# A nanobody on the surface of a DUF952 protein

The surface this nanobody covers combines a short helix, several strands and the loops beside them, mixing aromatic, aliphatic and acidic side chains. It belongs to a DUF952 domain-containing protein from Chloroflexota.

Target sequence: MNSKPQKILHVTTSKIWNQFQSLPFYETESLKNEGFIHNCTKGQLLNVIGRHFSSHQALILLEIETAKLKSPLLMEESYPNDWYPHIYGRLNKDAITRVIPIEADSFGSFILPDNL

Starting nanobody: QVQLQESGGGLVQAGGSLRLSCAASGNISNIGLMGWYRQAPGKERELVAGINRSGIEAYADSVKGRFTISRDNAKNTVYLQMNSLKPEDTAVYYCAVGQRDERNPGSYILYWGQGTQVTVSS

Here is the predicted structure of the unmutated complex.
């Protein structure tokens, strides 16, 4: 389904996030290379971590309220019947409602906050 | 593969108008955003305007209110109407489309036109 969710998540690292510490926006290399910033819903999060971040011990989640975005949000079918939220432009920081550090346990599994 | 053919660039006086068009052909399945980027000498390529399959439009702040993107689905063609042109709009304008990459699920491939020069004289 391509309906617009109220909240979405972006997975990043502290190294990347800190590059934008003094700026009113956030962006990724995918904005240049693919045209958009990759995001996911809560239910897609562990799949995203497993596909793209399996070697990381610590990550940052950005919780985003989609109604506050200044760039277009488009739900696109990245996998058959699996629609992912793509931000076509810079992410304005005032759309970010939480910045959530997460860590892998000793088995490499990420423990997600209860209040996602 | 998606092939893109741009047209409509040229030289125009400040305050004038141009209309760019871009026809897509080849394997046009799974196309998401169609749009226009521009690159001025010594600058990075930037999104000017885009329109997705659902008809949602995006514009760079510098062109809002002056440029209008539209799409003709029967012709697989995207248009950029550029009004109130300024010398700062001088750039090579590239048509671009994003297509889902079937060989690398979850990723998109950007396809680019050859570029068309827009020059706005003062």
């Amino acid at each position: 389904m391509n309906s617009k969710p109220q909240k979405i998540l972006h997975v990043t690292t502290s190294k990347i996030w800190n590059q934008f510490q003094s700026l009113p926006f956030y962006e990724t290399e995918s904005l240049k290379n693919e045209g958009f910033i990759h995001n996911c819903t809560k239910g897609q999060l562990l799949n995203v971590i497993g596909r793209h971040f399996s070697s990381h011990q610590a990550l940052i989640l950005l919780e985003i309220e989609t109604a506050k975005l200044k760039s277009p949000l488009l739900m696109e079918e990245s996998y058959p019947n699996d629609w992912y939220p793509h931000i076509y432009g810079r992410l304005n920081k005032d759309a970010i409602t939480r910045v959530i550090p997460i860590e892998a346990d000793s088995f490499g599994s990420f423990i997600l906050p209860d209040n996602l | 593969q998606v092939q893109l053919q741009e047209s409509g660039g040229g030289l125009v006086q400040a305050g004038g108008s141009l209309r760019l068009s871009c026809a897509a052909s080849g394997n046009i399945s799974n196309i998401g955003l169609m749009g226009w980027y521009r690159q001025a000498p010594g600058k990075e390529r930037e999104l000017v305007a885009g329109i997705n399959r659902s008809g949602i439009e995006a514009y760079a702040d510098s062109v809002k209110g002056r440029f209008t993107i539209s799409r003709d689905n029967a012709k697989n063609t995207v248009y950029l109407q550029m009004n109130s042109l300024k010398p700062e709009d001088t750039a090579v304008y590239y048509c671009a489309v994003g297509q889902r990459d079937e060989r690398n699920p979850g990723s998109y491939i950007l396809y680019w036109g050859q570029g068309t020069q827009v020059t706005v004289s003062s």

All structures and binding effects here are computed rather than measured. Numbering runs sequentially along each chain, without an antibody scheme. Edits are always in the nanobody, and each variant is made from and compared with the parent sequence, the best design up to that point.

## CDR3 and its neighbors along the helix and strands

The first variant combines L to F at position 33, G to V at position 98 and L to R at position 110. In CDR1, L33 rests on target L74 and Y88. In CDR3, G98 has no consistent partner and L110 lies against target E34. The variant scores below the parent sequence. It cannot be docked reliably, so no single edit can be blamed.

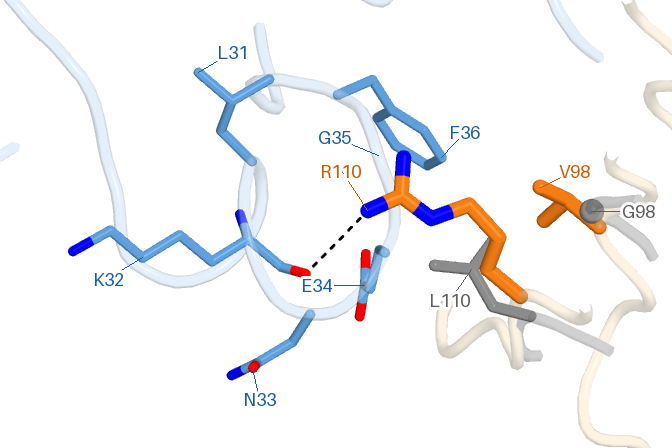
L to R at position 110 and G to V at position 98 near target N33, E34 and F36, with old side chains gray, new ones orange and target residues blue. These views use one predicted model apiece and draw its polar contacts as dashes; only those that persist from model to model count as bonds in the text.

Next is G to N at position 106, where the CDR3 glycine grazes target E34, H38, S78 and Y79. The edit is expected to reduce affinity. No dependable binding geometry emerges, perhaps because the loop accommodates asparagine poorly.

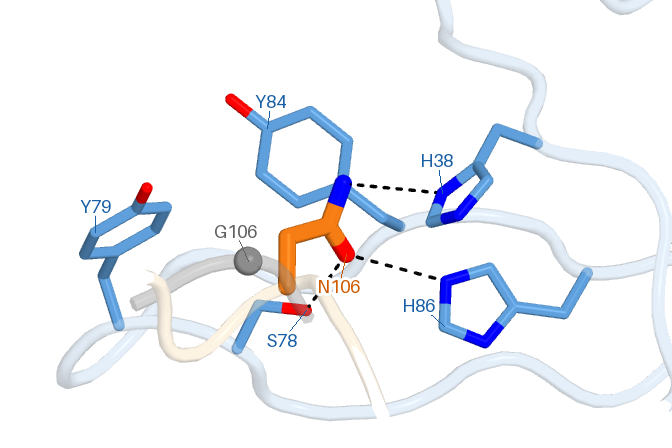
G to N at position 106, near target H38, S78 and Y79.

The same lightly contacting glycine is replaced in G to M at position 106. This is predicted to be tolerated without gain, so glycine stays. Methionine lies against target S78, Y79 and Y84, and binder R100 gains a hydrogen bond to the target S78 backbone. Losses may cancel that benefit: binder P105 gives up its bond to target Y79, and binder Y108 leaves target H86.

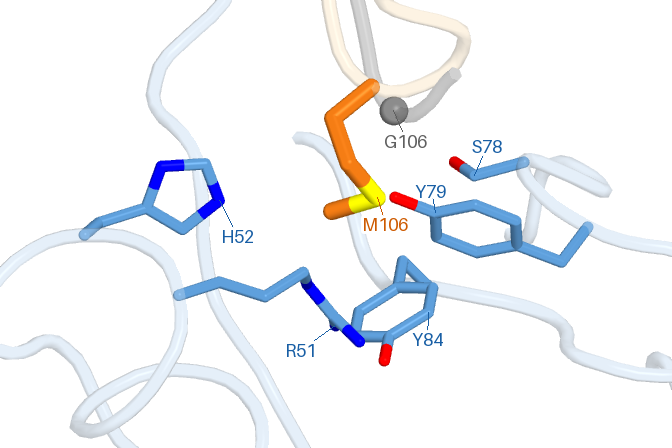
G to M at position 106, near target S78, Y79 and Y84.

One residue along, S to I at position 107 replaces a serine that just reaches target E34. The edit is predicted to be damaging. The modelled arrangement is uncertain, though a branched hydrophobic group plausibly suits this spot beside an acid poorly.

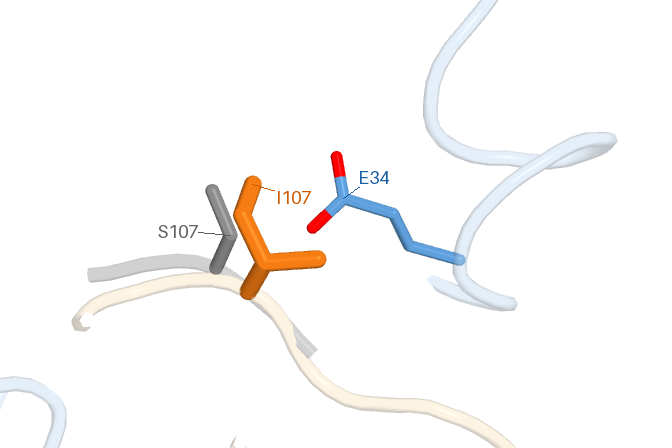
S to I at position 107, beside target E34.

Another variant pairs P to V at position 105 with L to M at position 110. The proline sits against target Y79 and hydrogen bonds to it through its backbone, while the leucine covers target E34. The pair is expected to make a weaker binder. Without a trustworthy structure, lost loop rigidity is only a guess.

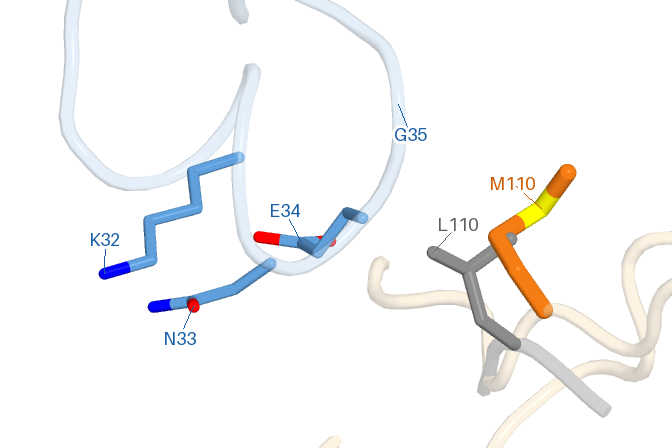
L to M at position 110, near target N33, E34 and G35.

In CDR2, N to Q at position 52 comes with A to G at position 58. The asparagine contacts target L74, and the alanine skims target P72. Together the edits are predicted to destabilize the complex. The placement is too uncertain for contacts to explain why.

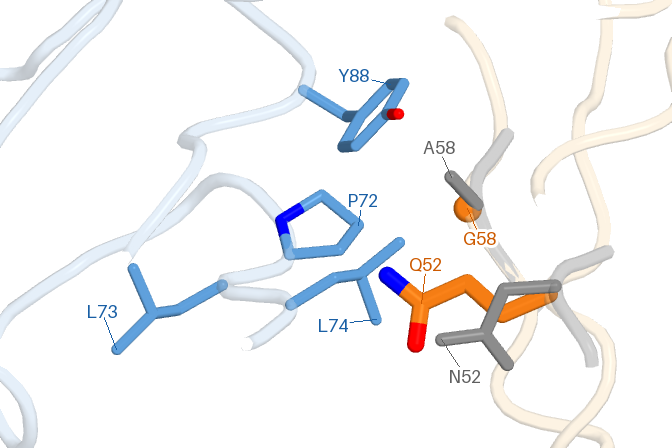
N to Q at position 52 and A to G at position 58, laid onto the earlier design's pose near target P72, L74 and Y88.

Back in CDR3, G to I at position 106 replaces the glycine that brushes target S78 and Y79. It scores below the parent sequence, and no clear binding mode appears. Because methionine is tolerated, size alone is an unlikely cause. Isoleucine and asparagine both carry bulk nearer the backbone, which may matter more.

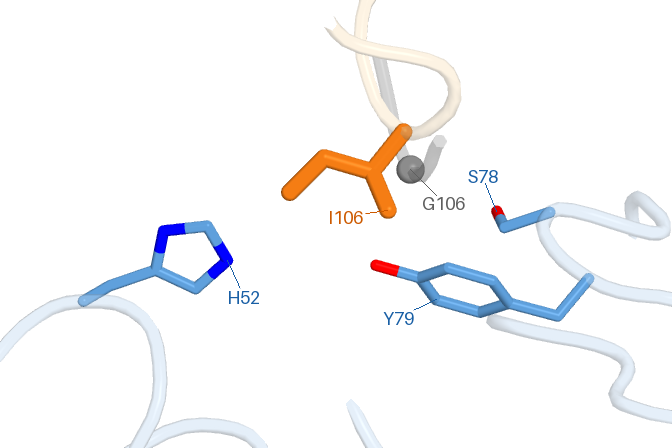
G to I at position 106, near target H52, S78 and Y79.

## The patch around target L74, F36 and Y88

L to F at position 33 is now paired with Y to H at position 108. The leucine touches target L74 and Y88. The tyrosine touches target F36 and H86, and its backbone hydrogen bonds to target E34. This variant scores far above the parent sequence and replaces it. F33 keeps the leucine's partners, while H108 keeps the tyrosine's except H86. A broader ring at position 33 may cover the hydrophobic patch better, but neither edit is tested alone.

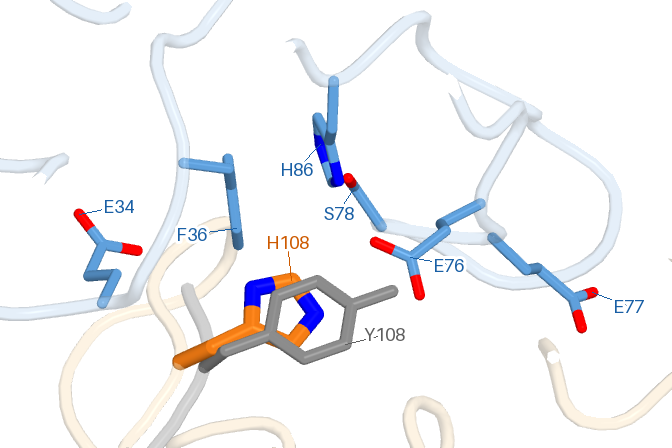
Y to H at position 108, near target E34, F36 and H86.

G to Y at position 50 and S to F at position 54 alter CDR2 residues that lightly touch target L74 and W83, respectively. The combination is predicted to be severely damaging. No reliable complex is modelled, possibly because the added rings crowd the interface.

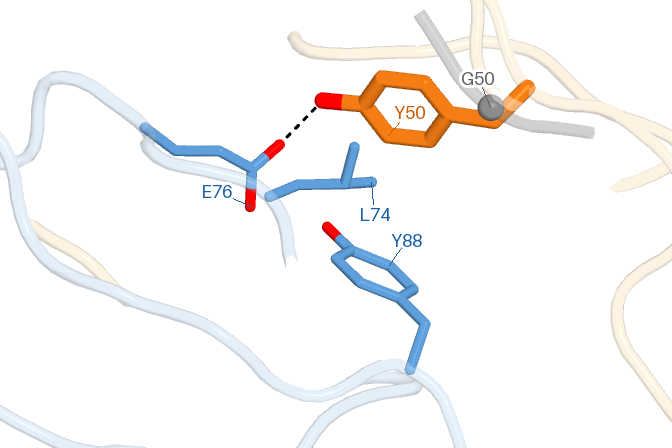
G to Y at position 50, near target L74, E76 and Y88.

G to N at position 98 adds an amide where glycine has no lasting contact. It is expected to enhance affinity and is carried forward. N98 hydrogen bonds to target Y88 and the target E34 backbone. Binder L110 gains a backbone bond with target N33, and binder A58 settles on target P72, although binder L47, N52 and R100 give up contacts. The amide probably helps by bridging the helix and the aromatic patch.

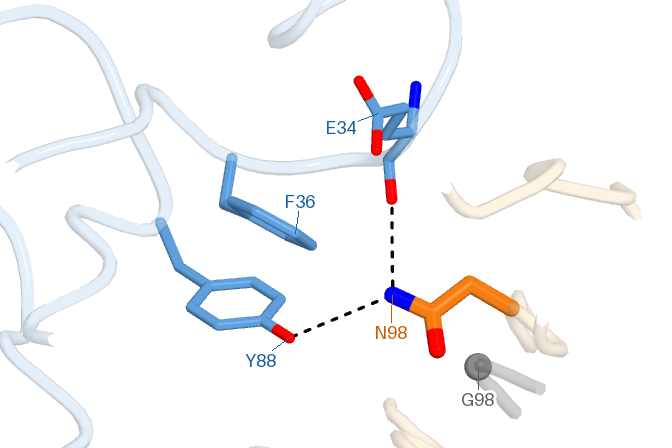
G to N at position 98, near target E34, F36 and Y88.

N to Y at position 52 accompanies S to G at position 107. The asparagine now touches and hydrogen bonds to target E76, and the serine grazes target E34. The variant is expected to be a much weaker binder. Its docking is unresolved, so crowding in CDR2 and a looser CDR3 both remain possible causes.

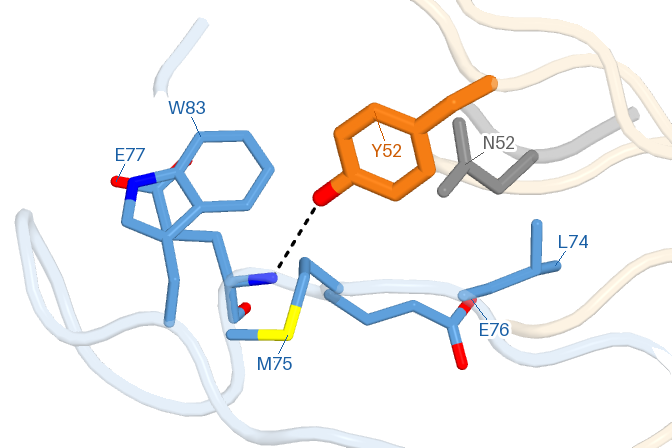
N to Y at position 52, near target L74, E76 and W83.

N to W at position 98 replaces the amide linking target E34 and Y88. The edit is predicted to destabilize the complex greatly. Tryptophan lies against target F36, E76 and Y88 and hydrogen bonds to the latter two. However, the E34 backbone bond disappears, as does the bond between binder L110 and target N33. The new contacts apparently cannot replace that hold on the helix.

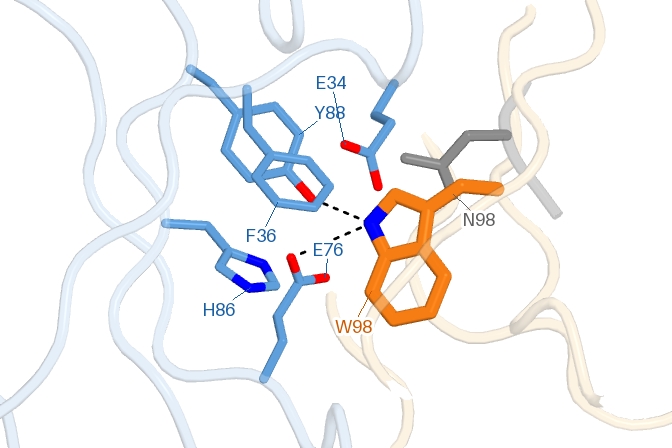
N to W at position 98, near target F36, E76 and Y88.

## The CDR2 rim and the center of the interface

E to T at position 57 removes a charge from a CDR2 residue at the fringe of target L74. It scores below the parent sequence. Threonine remains just as peripheral, and binder N52 gains a bond to the target M75 backbone, so the contacts do not explain the drop.

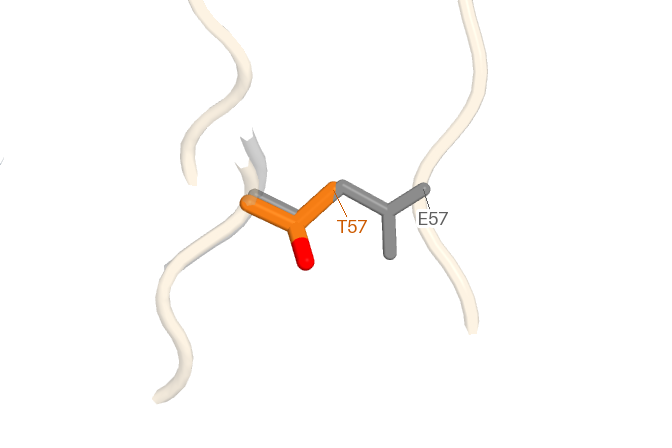
E to T at position 57, with no target residue close enough to draw.

F to I at position 33 is combined with L to Q at position 110. The phenylalanine covers target L74 and Y88, while the leucine rests on target E34 and G35 and shares a backbone bond with target N33. The edits are expected to reduce affinity. I33 keeps its predecessor's partners and adds target E76, but Q110 retains only E34, and binder N98 loses its E34 bond. A looser grip on the helix may again be responsible.

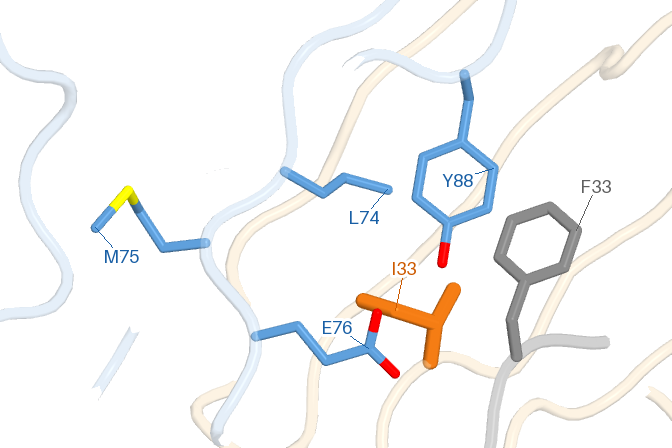
F to I at position 33, near target L74, E76 and Y88.

The next variant carries F to Y at position 33, N to V at position 98 and G to S at position 106. These alter the ring on target L74 and Y88, the amide bonded to target E34 and Y88, and the glycine near target Y79. It scores far below the parent sequence and has no convincing placement. Valine cannot make the amide's hydrogen bonds, though any of the edits could contribute.

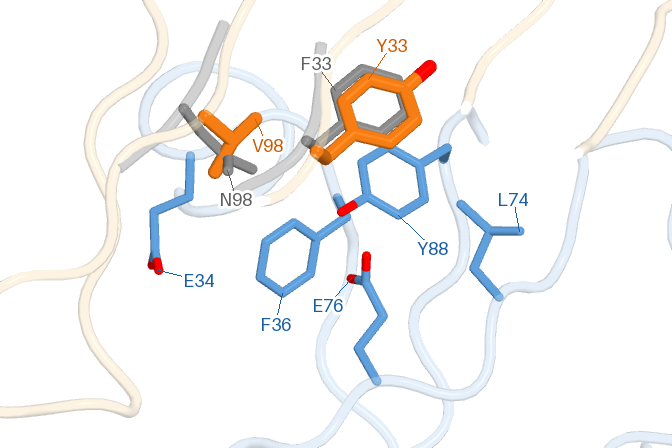
F to Y at position 33 and N to V at position 98, near target E34, L74 and Y88.

E to T at position 57, D to S at position 101 and H to Y at position 108 come together. The glutamate skims target L74, the CDR3 aspartate has no regular partner, and the histidine contacts target E34 and F36. The set is predicted to be advantageous and becomes the parent sequence. Y108 regains target H86, while T57 and S101 add no contacts. The larger ring may help, as may less negative charge near an acidic surface, although T57 alone scores worse. Tyrosine's return also hints that F33 drives the gain it shared with H108.

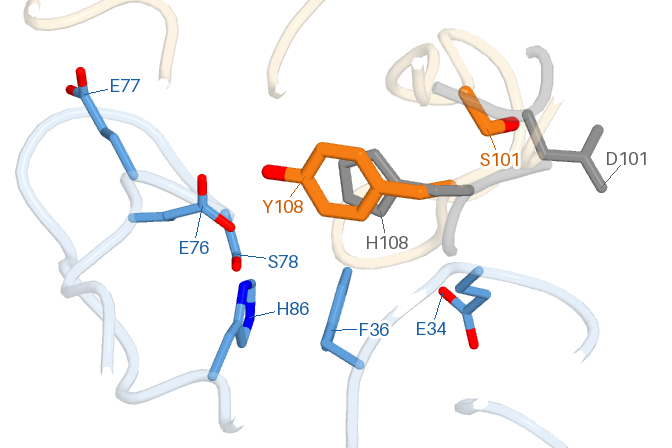
H to Y at position 108 and D to S at position 101, with target E34, F36 and H86.

N to L at position 98 swaps the amide bonded to target E34 and Y88 for a similarly sized hydrocarbon. It is expected to reduce affinity sharply. Leucine fits against target E34, F36 and Y88 without those bonds, and binder L110 loses target N33 and G35. Together with the glycine and tryptophan results, this suggests that specific hydrogen bonds matter more here than filling space.

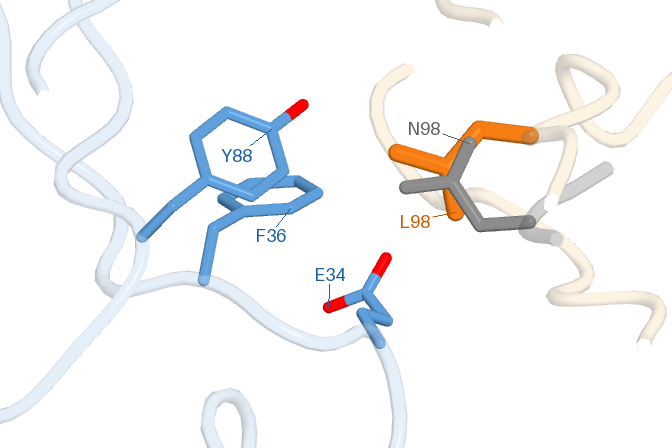
N to L at position 98, near target E34, F36 and Y88.

N to R at position 52 changes a residue now only loosely touching target L74, M75 and E76. The edit is predicted to be highly damaging. Arginine merely brushes target M75, E76 and W83 and forms no salt bridge. The contacts do not account for so large a loss.

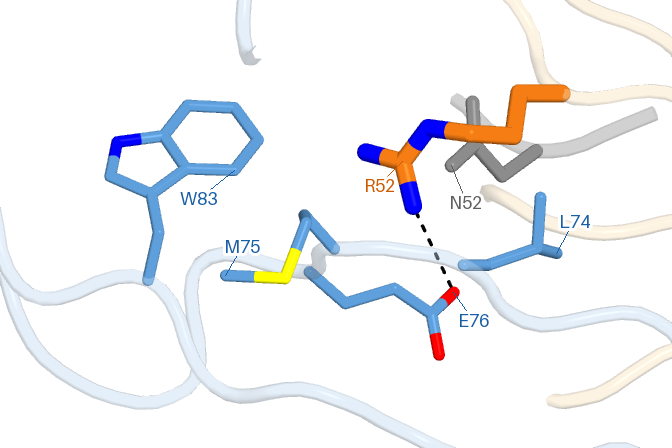
N to R at position 52, near target M75, E76 and W83.

F to P at position 33 and P to A at position 105 replace the ring on target L74 and Y88 and the proline on target Y79. The variant is expected to be a far weaker binder. A105 preserves the Y79 contacts, but P33 touches only target E76, and binder N98 loses its bond to target Y88. Uncovering the hydrophobic patch is a plausible cause, although the edits are not separated.

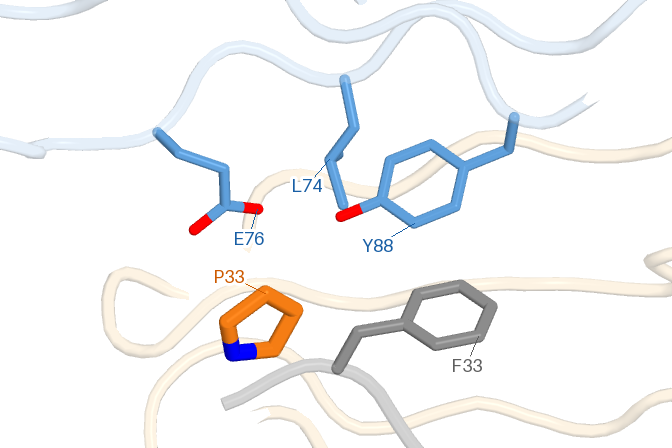
F to P at position 33, near target L74, E76 and Y88.

## The interface as a whole

The best design carries F33, T57, N98 and S101, with position 108 back at tyrosine. It scores far above the starting nanobody, and its interface is predicted with confidence.

Final sequence: QVQLQESGGGLVQAGGSLRLSCAASGNISNIGFMGWYRQAPGKERELVAGINRSGITAYADSVKGRFTISRDNAKNTVYLQMNSLKPEDTAVYYCAVNQRSERNPGSYILYWGQGTQVTVSS

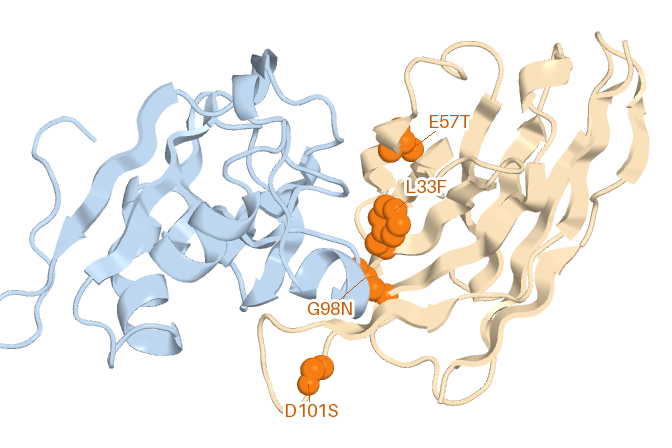
The final complex, with the target pale blue, the binder pale orange and side chains that differ from the start as orange spheres.

The predictions favor a binder that covers target L74 and Y88 with a hydrophobic ring at position 33 and links the target E34 backbone to Y88 with a small amide at position 98. The favored design also keeps L110 along the helix, Y108 on target F36 and H86, and P105 on target Y79. Binder R100 and G106 bond to the backbone of target E77 and S78, respectively. At the edge, binder L47 and A58 meet target P72, and framework E44 forms a salt bridge with target R90.

The predictions disfavor hydrophobic replacements for binder N98, asparagine or isoleucine at position 106, isoleucine at position 107, and variants with larger side chains at positions 50, 52 and 54. Above all, they favor preserving the hydrogen bonds to the target's helix over adding contacts elsewhere.